User: A tryptophan on a helix, with other aromatic and aliphatic residues around it, marks this site on a peptidylprolyl isomerase. The binder is an antibody Fv, numbered sequentially along each chain.

Target: MGVPQLDGLEVVVLAEGTGTRETKRGDQIEVHYTGTLLDGTKFDSSRDPNRGDPLAFKVGSGQVIKGWDEGLLGMKVGEKRKLTISPELAYGNQAVGPIIKANSTLVFDTELVNIK

Starting Fv: VH: DVQLQESGPSLVKPSQTLSLTCSVTGDSTGGYEPSWIRKFPGNRLEYMGYVLFFGSTYYNPSLKSRISITRDTSKNQYYLDLNSVTTEDTATYYCANFDLDYWGQGTLVTVSA VL: DIVLTQSPATLSVTPGNSVSLSCRASQSVDNGLHWYQQKSHESPRLLIKYASTRESGIPSRFSGSGSGTDFTLSINSVETEDFGMYFCQQSYGAFFTFGGGTKLEIK

This is the structural model for those sequences.
Amino acid sequence: MGVPQLDGLEVVVLAEGTGTRETKRGDQIEVHYTGTLLDGTKFDSSRDPNRGDPLAFKVGSGQVIKGWDEGLLGMKVGEKRKLTISPELAYGNQAVGPIIKANSTLVFDTELVNIK
Amino acid sequence: DVQLQESGPSLVKPSQTLSLTCSVTGDSTGGYEPSWIRKFPGNRLEYMGYVLFFGSTYYNPSLKSRISITRDTSKNQYYLDLNSVTTEDTATYYCANFDLDYWGQGTLVTVSA
Amino acid sequence: DIVLTQSPATLSVTPGNSVSLSCRASQSVDNGLHWYQQKSHESPRLLIKYASTRESGIPSRFSGSGSGTDFTLSINSVETEDFGMYFCQQSYGAFFTFGGGTKLEIK
């Protein structure tokens, strides 16, 4: 498997995971994340005090933005990735909440917690 | 392709809570981030709020103290609660995907004593 | 909040003629302006996204133009099926808003 290659998606492995299993399309996974704009402004984190639980979803299935569906493939449990996601693989020319403006590039620090 | 369907009571009394359900079927990235919109009798549309796949919600500031959007992802259902309604909340209520290119058929809710 | 002002409120037209509908934003929305049609007893239907991009399945007689604060929906050679309400909507601001609508009716 390995790190995905896709125009508009930059993937940097920040820490290697353990074990033998890697995420593939259709896996139910749990991920911790912190999302920021390119300038470092935080817009969300699964680790905020009123959260704490990782986000659970089926990867590669359209339940999350395209940059996540592609950028979180080939991960081992405990692996950490920084994803830099172009607007086309995120929310495009559309504002989301008070922080994410139209045509925003999004940056996520992610950690794969579990593959179910 | 996503399909959305609104359901709930057609009549609510003033001061009560209006509660509606959006049931989502099909396969689309926008179907997991639905919006609620309402149309008043005078053909005015009001965007009420939405929920992201993260679970974060964003509400129209004019409704912020009265509105709540929640979800049950196991049933793929999304819920609108509007508290303390008055007759001015009489409207047709729609749910739609995030990009607003797929809309439910709408449900008319009348607020009357 | 970003206020969208649509004009005229009502536009009467004979089928076959062309019309233009105006939407003015209270502040720049760049190209984050979208057009919807709503016929009686139907849900809104997306026509034009991002000022000028026609949605799949929308007839070529519909076109959109403008940027910033001034936007226009043009309907070339209006057909009887085109009568109804038209709304603009912006997605540029922190929270989406709709215009007040233009009713297109038979003259």
């Amino acid at each position: 498997m390995g790190v995905p290659q896709l125009d508009g998606l930059e993937v940097v492995v920040l820490a290697e995971g353990t074990g033998t299993r890697e995420t593939k399309r259709g896996d139910q996974i749990e991920v911790h994340y912190t999302g920021t704009l390119l300038d470092g402004t935080k817009f969300d984190s699964s680790r905020d005090p009123n959260r704490g639980d990782p986000l659970a979803f089926k990867v590669g299935s359209g339940q999350v933005i395209k940059g996540w569906d592609e950028g979180l493939l080939g991960m081992k449990v405990g692996e950490k990735r920084k994803l830099t996601i172009s607007p086309e693989l995120a929310y495009g020319n559309q504002a989301v909440g008070p922080i994410i403006k139209a045509n925003s590039t999004l940056v996520f620090d992610t950690e794969l917690v579990n593959i179910k | 392709d996503v399909q959305l369907q609104e359901s709930g009571p057609s009549l609510v009394k003033p001061s009560q809570t209006l509660s509606l359900t959006c049931s989502v079927t099909g396969d689309s990235t926008g179907g997991y981030e639905p919006s609620w919109i309402r149309k008043f009798p005078g053909n005015r549309l009001e965007y009420m709020g939405y929920v992201l796949f993260f679970g974060s919600t964003y509400y129209n500031p004019s409704l912020k103290s009265r509105i709540s959007i929640t979800r049950d992802t196991s049933k793929n259902q999304y819920y609108l609660d509007l508290n303390s309604v008055t007759t001015e909340d009489t409207a047709t209520y729609y749910c739609a995907n995030f990009d607003l290119d797929y809309w439910g058929q709408g449900t008319l809710v009348t607020v009357s004593a | 909040d970003i206020v969208l002002t649509q004009s005229p409120a009502t536009l009467s037209v004979t089928p076959g003629n062309s019309v233009s509908l105006s939407c003015r934003a209270s502040q720049s929305v760049d190209n984050g302006l979208h057009w919807y049609q709503q016929k009686s007893h139907e849900s809104p239907r997306l026509l034009i996204k991002y000022a000028s991009t026609r949605e799949s399945g929308i007839p070529s007689r519909f076109s959109g133009s403008g940027s910033g604060t001034d936007f226009t929906l043009s309907i070339n050679s209006v057909e009887t099926e085109d009568f109804g309400m038209y709304f603009c909507q912006q997605s540029y601001g922190a929270f989406f808003t709709f215009g007040g609508g233009t009713k297109l009716e038979i003259k």

How do they meet?

Model: VH F53 rests against that tryptophan, target W68, while other VH residues and VL meet the target's loops. Every structure and binding effect here is computed, not measured. Each trial is compared with the baseline, the best design so far.

User: What do VH Y32I, F53L, Y58R and D99H do?

Model: The predicted effect is strongly negative, and no reliable pose emerges. VH F53 normally sits among target L55, V64, I65 and W68. Leucine may underfill that hydrophobic pocket, but the other substitutions could be responsible.

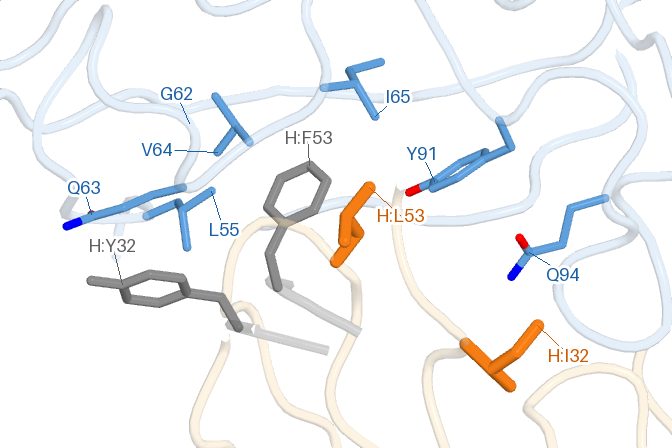
VH F53L and Y32I near target L55, Q63, V64 and I65, with old side chains gray, new ones orange and target residues blue. Each close-up shows one of several predicted models, with close polar atoms joined by dashes; the text goes by what most predictions agree on, which may be fewer bonds.

User: And VH L52M, F54L and Y58I with VL G93W?

Model: The modelled interface deteriorates. VH L54 reaches further target residues, including W68 and F108, but VH M52 loses target Y91, VH I58 loses target P98, and VH Y50 no longer hydrogen-bonds to target G97. Those losses may outweigh the gains.

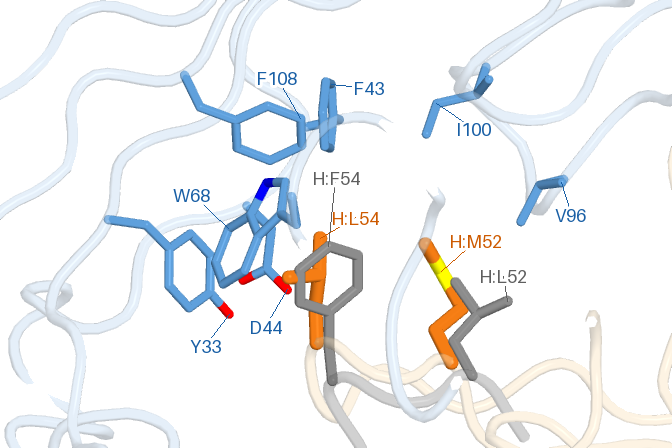
VH F54L and L52M near target Y33, F43, W68 and V96.

User: What about VH Y50I, Y58R and D99G with VL A94F?

Model: The effect is predicted to be sharply negative, leaving the pose uncertain. The two VH tyrosines hold the loop at target G97 and P98, so removing both plausibly loosens that edge.

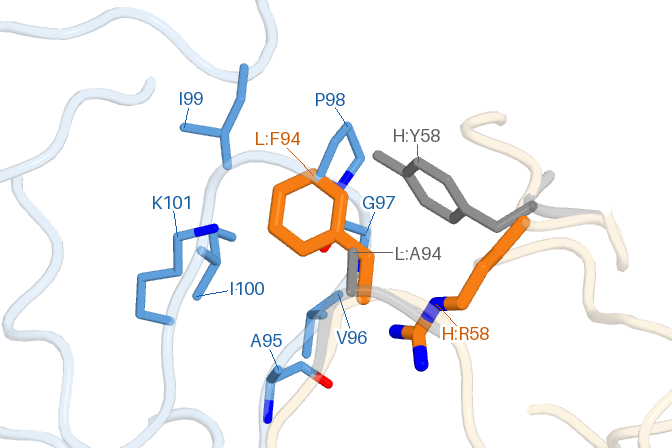
VH Y58R and VL A94F, laid onto the baseline's pose, near target V96, G97 and P98.

User: Suppose VH Y32N joins VL Y50R?

Model: Here the modelled interface deteriorates. VH N32 trades packing on target Q63 for a hydrogen bond to the target G62 backbone, while VL R50 still touches target N93. Flexible polar side chains may poorly replace the rings.

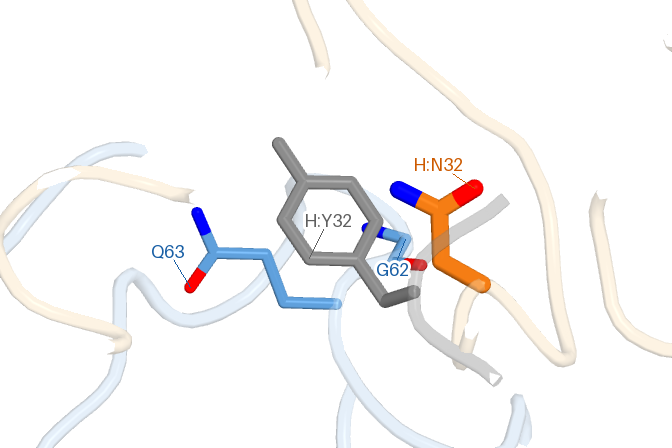
VH Y32N beside target G62 and Q63.

User: How do VH F98M and VL F96L fare?

Model: Their predicted effect is heavily negative, with no dependable pose. VH F98 lies against target Y91, Q94 and V96, and VL F96 grazes the same loop. Their rigid rings may provide a support that methionine and leucine cannot.

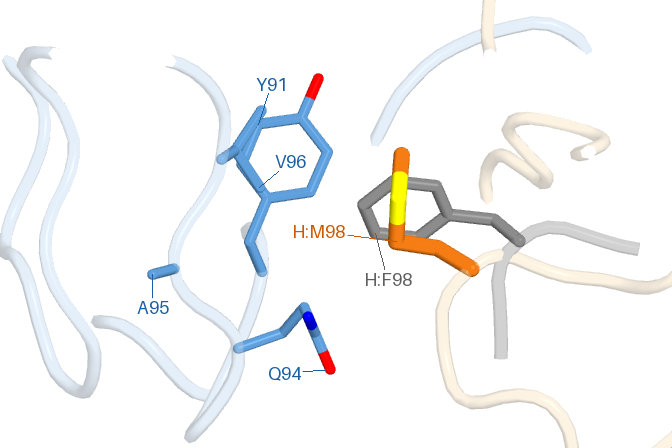
VH F98M near target Y91, Q94 and V96.

User: Next, VL N31D and G93S?

Model: The predicted effect is negative. VL D31 keeps the hydrogen bond to target N93, VL S93 still only brushes target A95, and VL A94 gains target G97. These contacts don't explain the decline.

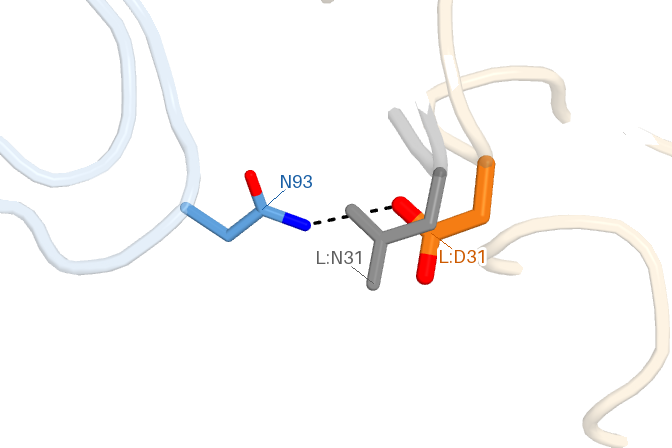
VL N31D beside target N93.

User: What happens with VH F98Y and VL Y50G?

Model: The modelled interface deteriorates. VH Y98 keeps target Q94 but loses Y91 and V96, and VL G50 hardly reaches target N93. New contacts from VH F54 and VL S91 apparently don't compensate.

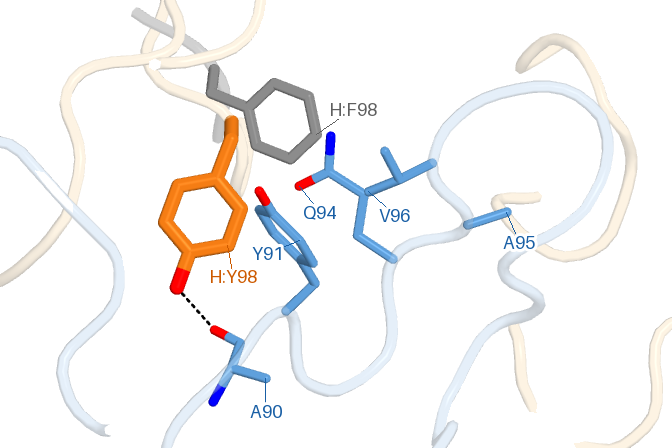
VH F98Y near target Y91, Q94 and V96.

User: And VH Y50W, F53Y, F54L and Y58F?

Model: A large negative effect is predicted, without a trustworthy pose. All four positions contact the target in the baseline, so the cause is unclear. One suspect is the hydroxyl of VH Y53, costly to bury among nonpolar residues.

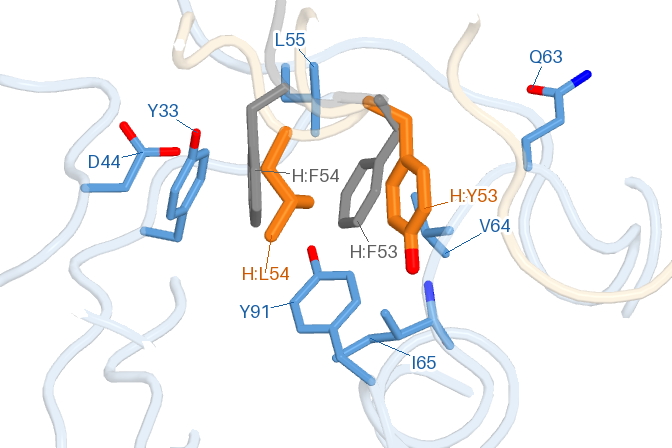
VH F54L and F53Y near target Y33, L55, V64 and I65.

User: What follows from VL G32T and S91D?

Model: The modelled interface deteriorates. VL D91 hydrogen-bonds to target Q94, but gives up serine's packing there and its backbone bond to target A95. VL T32 makes no lasting contact, and VL N31 releases target N93. New bonds from VH T73 seem insufficient to offset this.

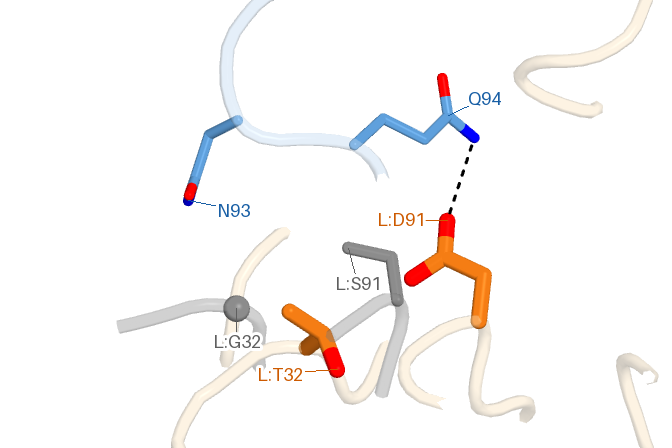
VL S91D and G32T near target N93 and Q94.

User: How about VH L52I with F98Y?

Model: In the model, the interface deteriorates severely. VH I52 loses target Y91, VH Y98 loses target V96, and VH S56 drops its bond to target D44, despite new framework bonds to target Q63. This loop seems sensitive to even a moved branch and an added hydroxyl.

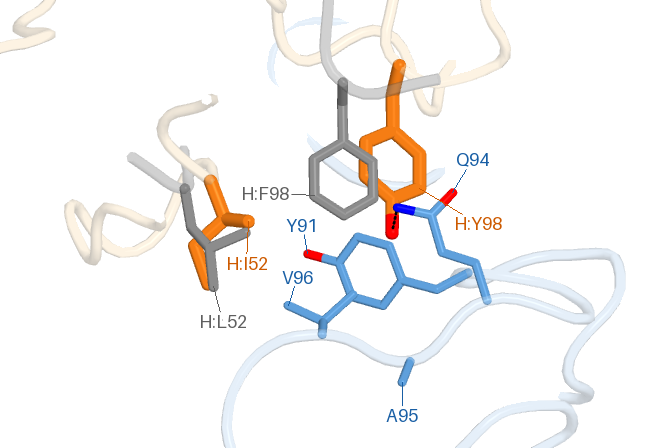
VH F98Y and L52I near target Y91, Q94 and V96.

User: What do VH S28G and Y32G do?

Model: The modelled interface improves, and this becomes the baseline. VH G32 replaces tyrosine's packing on target Q63 with a backbone-to-backbone hydrogen bond to target G62, which VH G28 only skims, as serine does. Shedding side chains probably lets the two loops approach.

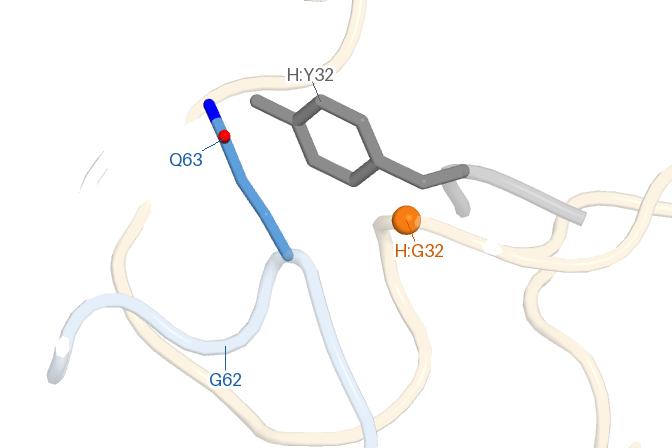
VH Y32G beside target G62 and Q63.

User: From there, VH F54W and D99F?

Model: The predicted effect is positive, and both are carried forward. VH W54 loses a backbone bond to target Y33 but keeps packing on Y33, F43 and D44, and extends to target Y91 and I100. VH F99 also meets target Y91, whereas aspartate merely grazes target Q94. The larger rings likely fill this aromatic region better.

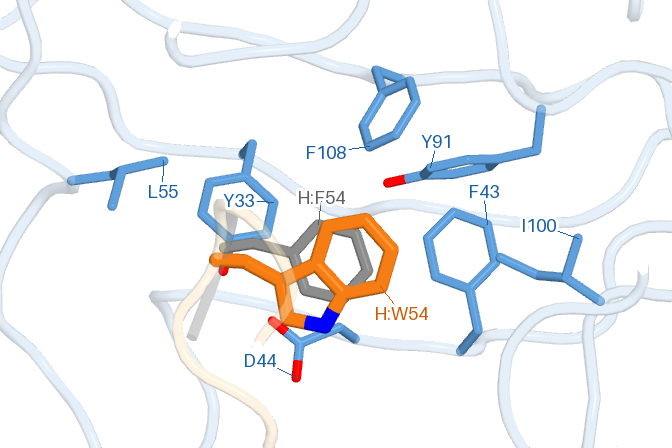
VH F54W among target Y33, F43, D44, Y91 and I100.

User: And VL D30S with G32H?

Model: The predicted effect is neutral, so the baseline stays. VL H32 gains packing on target N93 while VL N31 loses its bond there, and VL S91 swaps packing for hydrogen bonds at target Q94. VL position 30 stays out of steady contact. The exchanges appear to cancel.

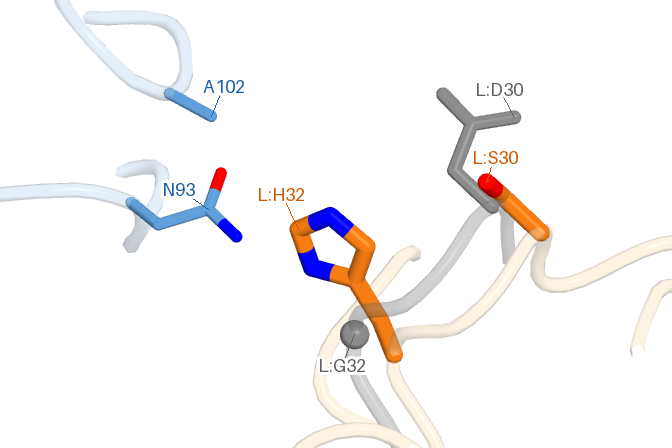
VL G32H and D30S near target N93 and A102.

User: What about VH G28S, E33D, W54F and F99I?

Model: The modelled interface deteriorates greatly. The shorter VH D33 loses glutamate's hydrogen bond to target Y91, VH F54 loses target Y91 and I100, and VH I99 touches target Q94 instead of Y91. Although VH S28 bonds to target G62 and VH F53 gains target Y91, the shared retreat from that tyrosine probably dominates.

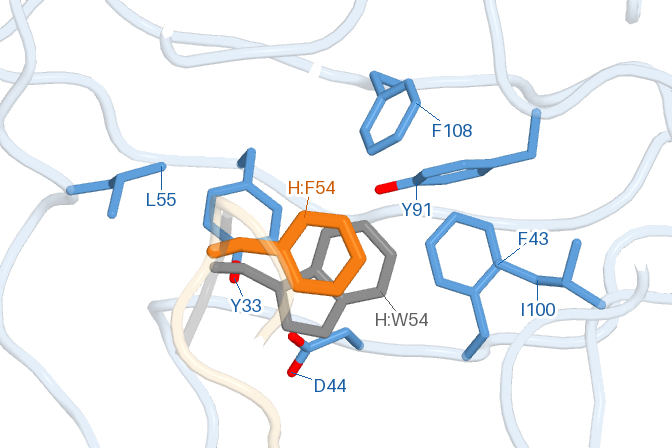
VH W54F among target Y33, F43, Y91 and I100.

User: Then VH T29S and Y50F with VL G32H and F95L?

Model: The predicted effect is positive, and all four enter the baseline. VH F50 exchanges a hydrogen bond to the target G97 backbone for nonpolar packing on target V96. VL H32 again meets target N93, and VH N76 gains target Q63, though VH F99 leaves target Y91. VH S29 and VL L95 make no stable contact. Since the earlier pair containing VL G32H is neutral, VH F50 is a plausible contributor, but it is never tested alone.

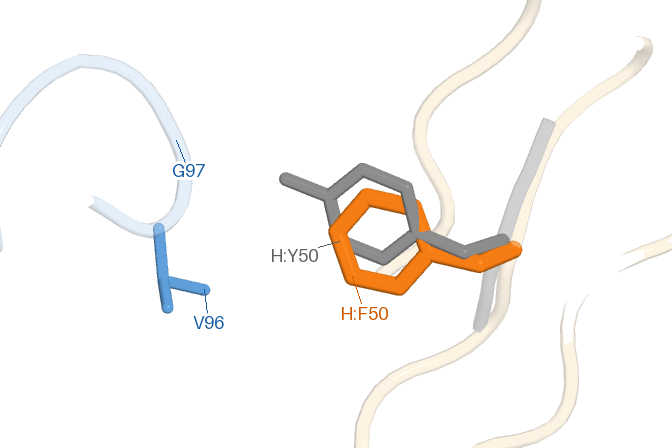
VH Y50F beside target V96 and G97.

User: How do VH F53Y and VL F96Y fare?

Model: A strongly negative effect is predicted, with no convincing pose. Each adds a hydroxyl to a contacting ring, VH F53 in the pocket at target W68 and VL F96 against target Q94. This fits a pocket that disfavors polar groups, though either could be responsible.

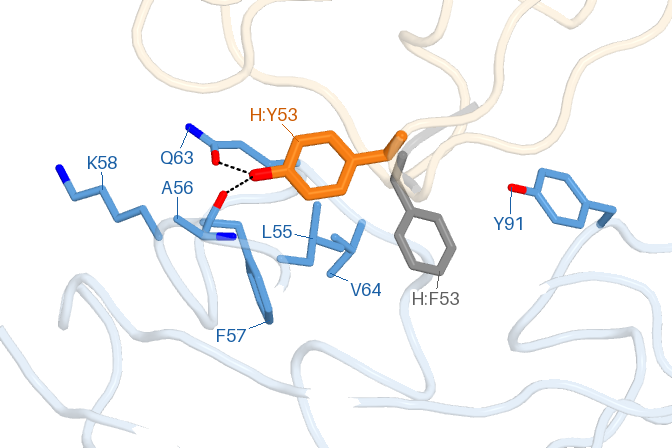
VH F53Y near target L55, F57 and V64.

User: And VH S56Y with Y58F?

Model: The modelled interface deteriorates. VH Y56 moves from serine's faint contact with target D44 onto target V96, G97 and P98, while VH F58 loses that loop and VH F50 loses target V96. The new ring seems to displace its neighbors.

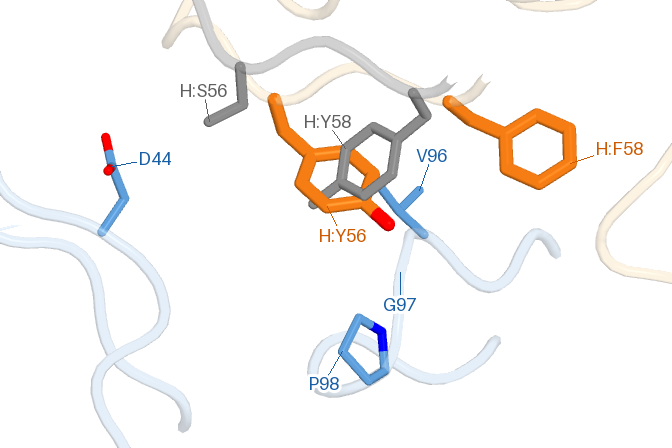
VH S56Y and Y58F near target V96, G97 and P98.

User: Which design is best overall?

Model: The one carrying VH S28G, T29S, Y32G, Y50F, F54W and D99F with VL G32H and F95L. Its interface is confidently modelled and predicted to be far better than the starting one.

Final Fv: VH: DVQLQESGPSLVKPSQTLSLTCSVTGDGSGGGEPSWIRKFPGNRLEYMGFVLFWGSTYYNPSLKSRISITRDTSKNQYYLDLNSVTTEDTATYYCANFFLDYWGQGTLVTVSA VL: DIVLTQSPATLSVTPGNSVSLSCRASQSVDNHLHWYQQKSHESPRLLIKYASTRESGIPSRFSGSGSGTDFTLSINSVETEDFGMYFCQQSYGALFTFGGGTKLEIK

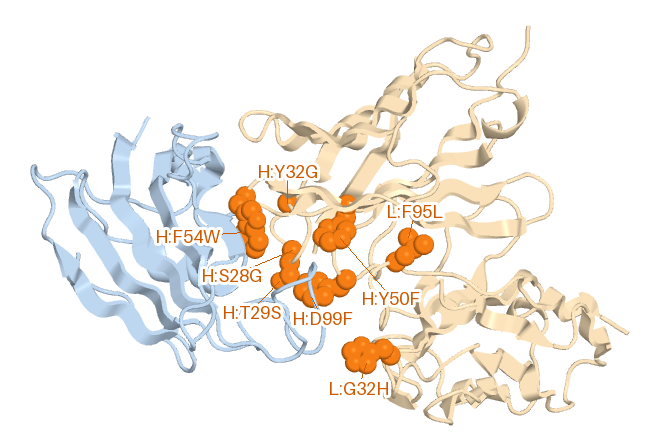
The final complex, target pale blue and binder pale orange, with side chains that differ from the start as orange spheres.

User: What does this target want from a binder?

Model: The predictions favor an aromatic core, with VH F53 in the hydrophobic pocket at target W68 and VH W54 spanning target Y33, F43, Y91 and I100. Around target Y91, they favor VH E33, long enough to hydrogen-bond, and nonpolar packing from VH L52 and F98.

At the edges, they favor VH G32 for a backbone bond to target G62, and rings at VH F50 and Y58 along target V96 to P98. VL H32 and Y50 cover target N93, while the small, polar VL S91 and aromatic VL F96 meet target Q94.

They disfavor replacing VH F53 or F98, even with tyrosine, thinning the contacts around target Y91, and crowding VH position 56. Because every trial combines substitutions, these preferences for single positions remain inferences.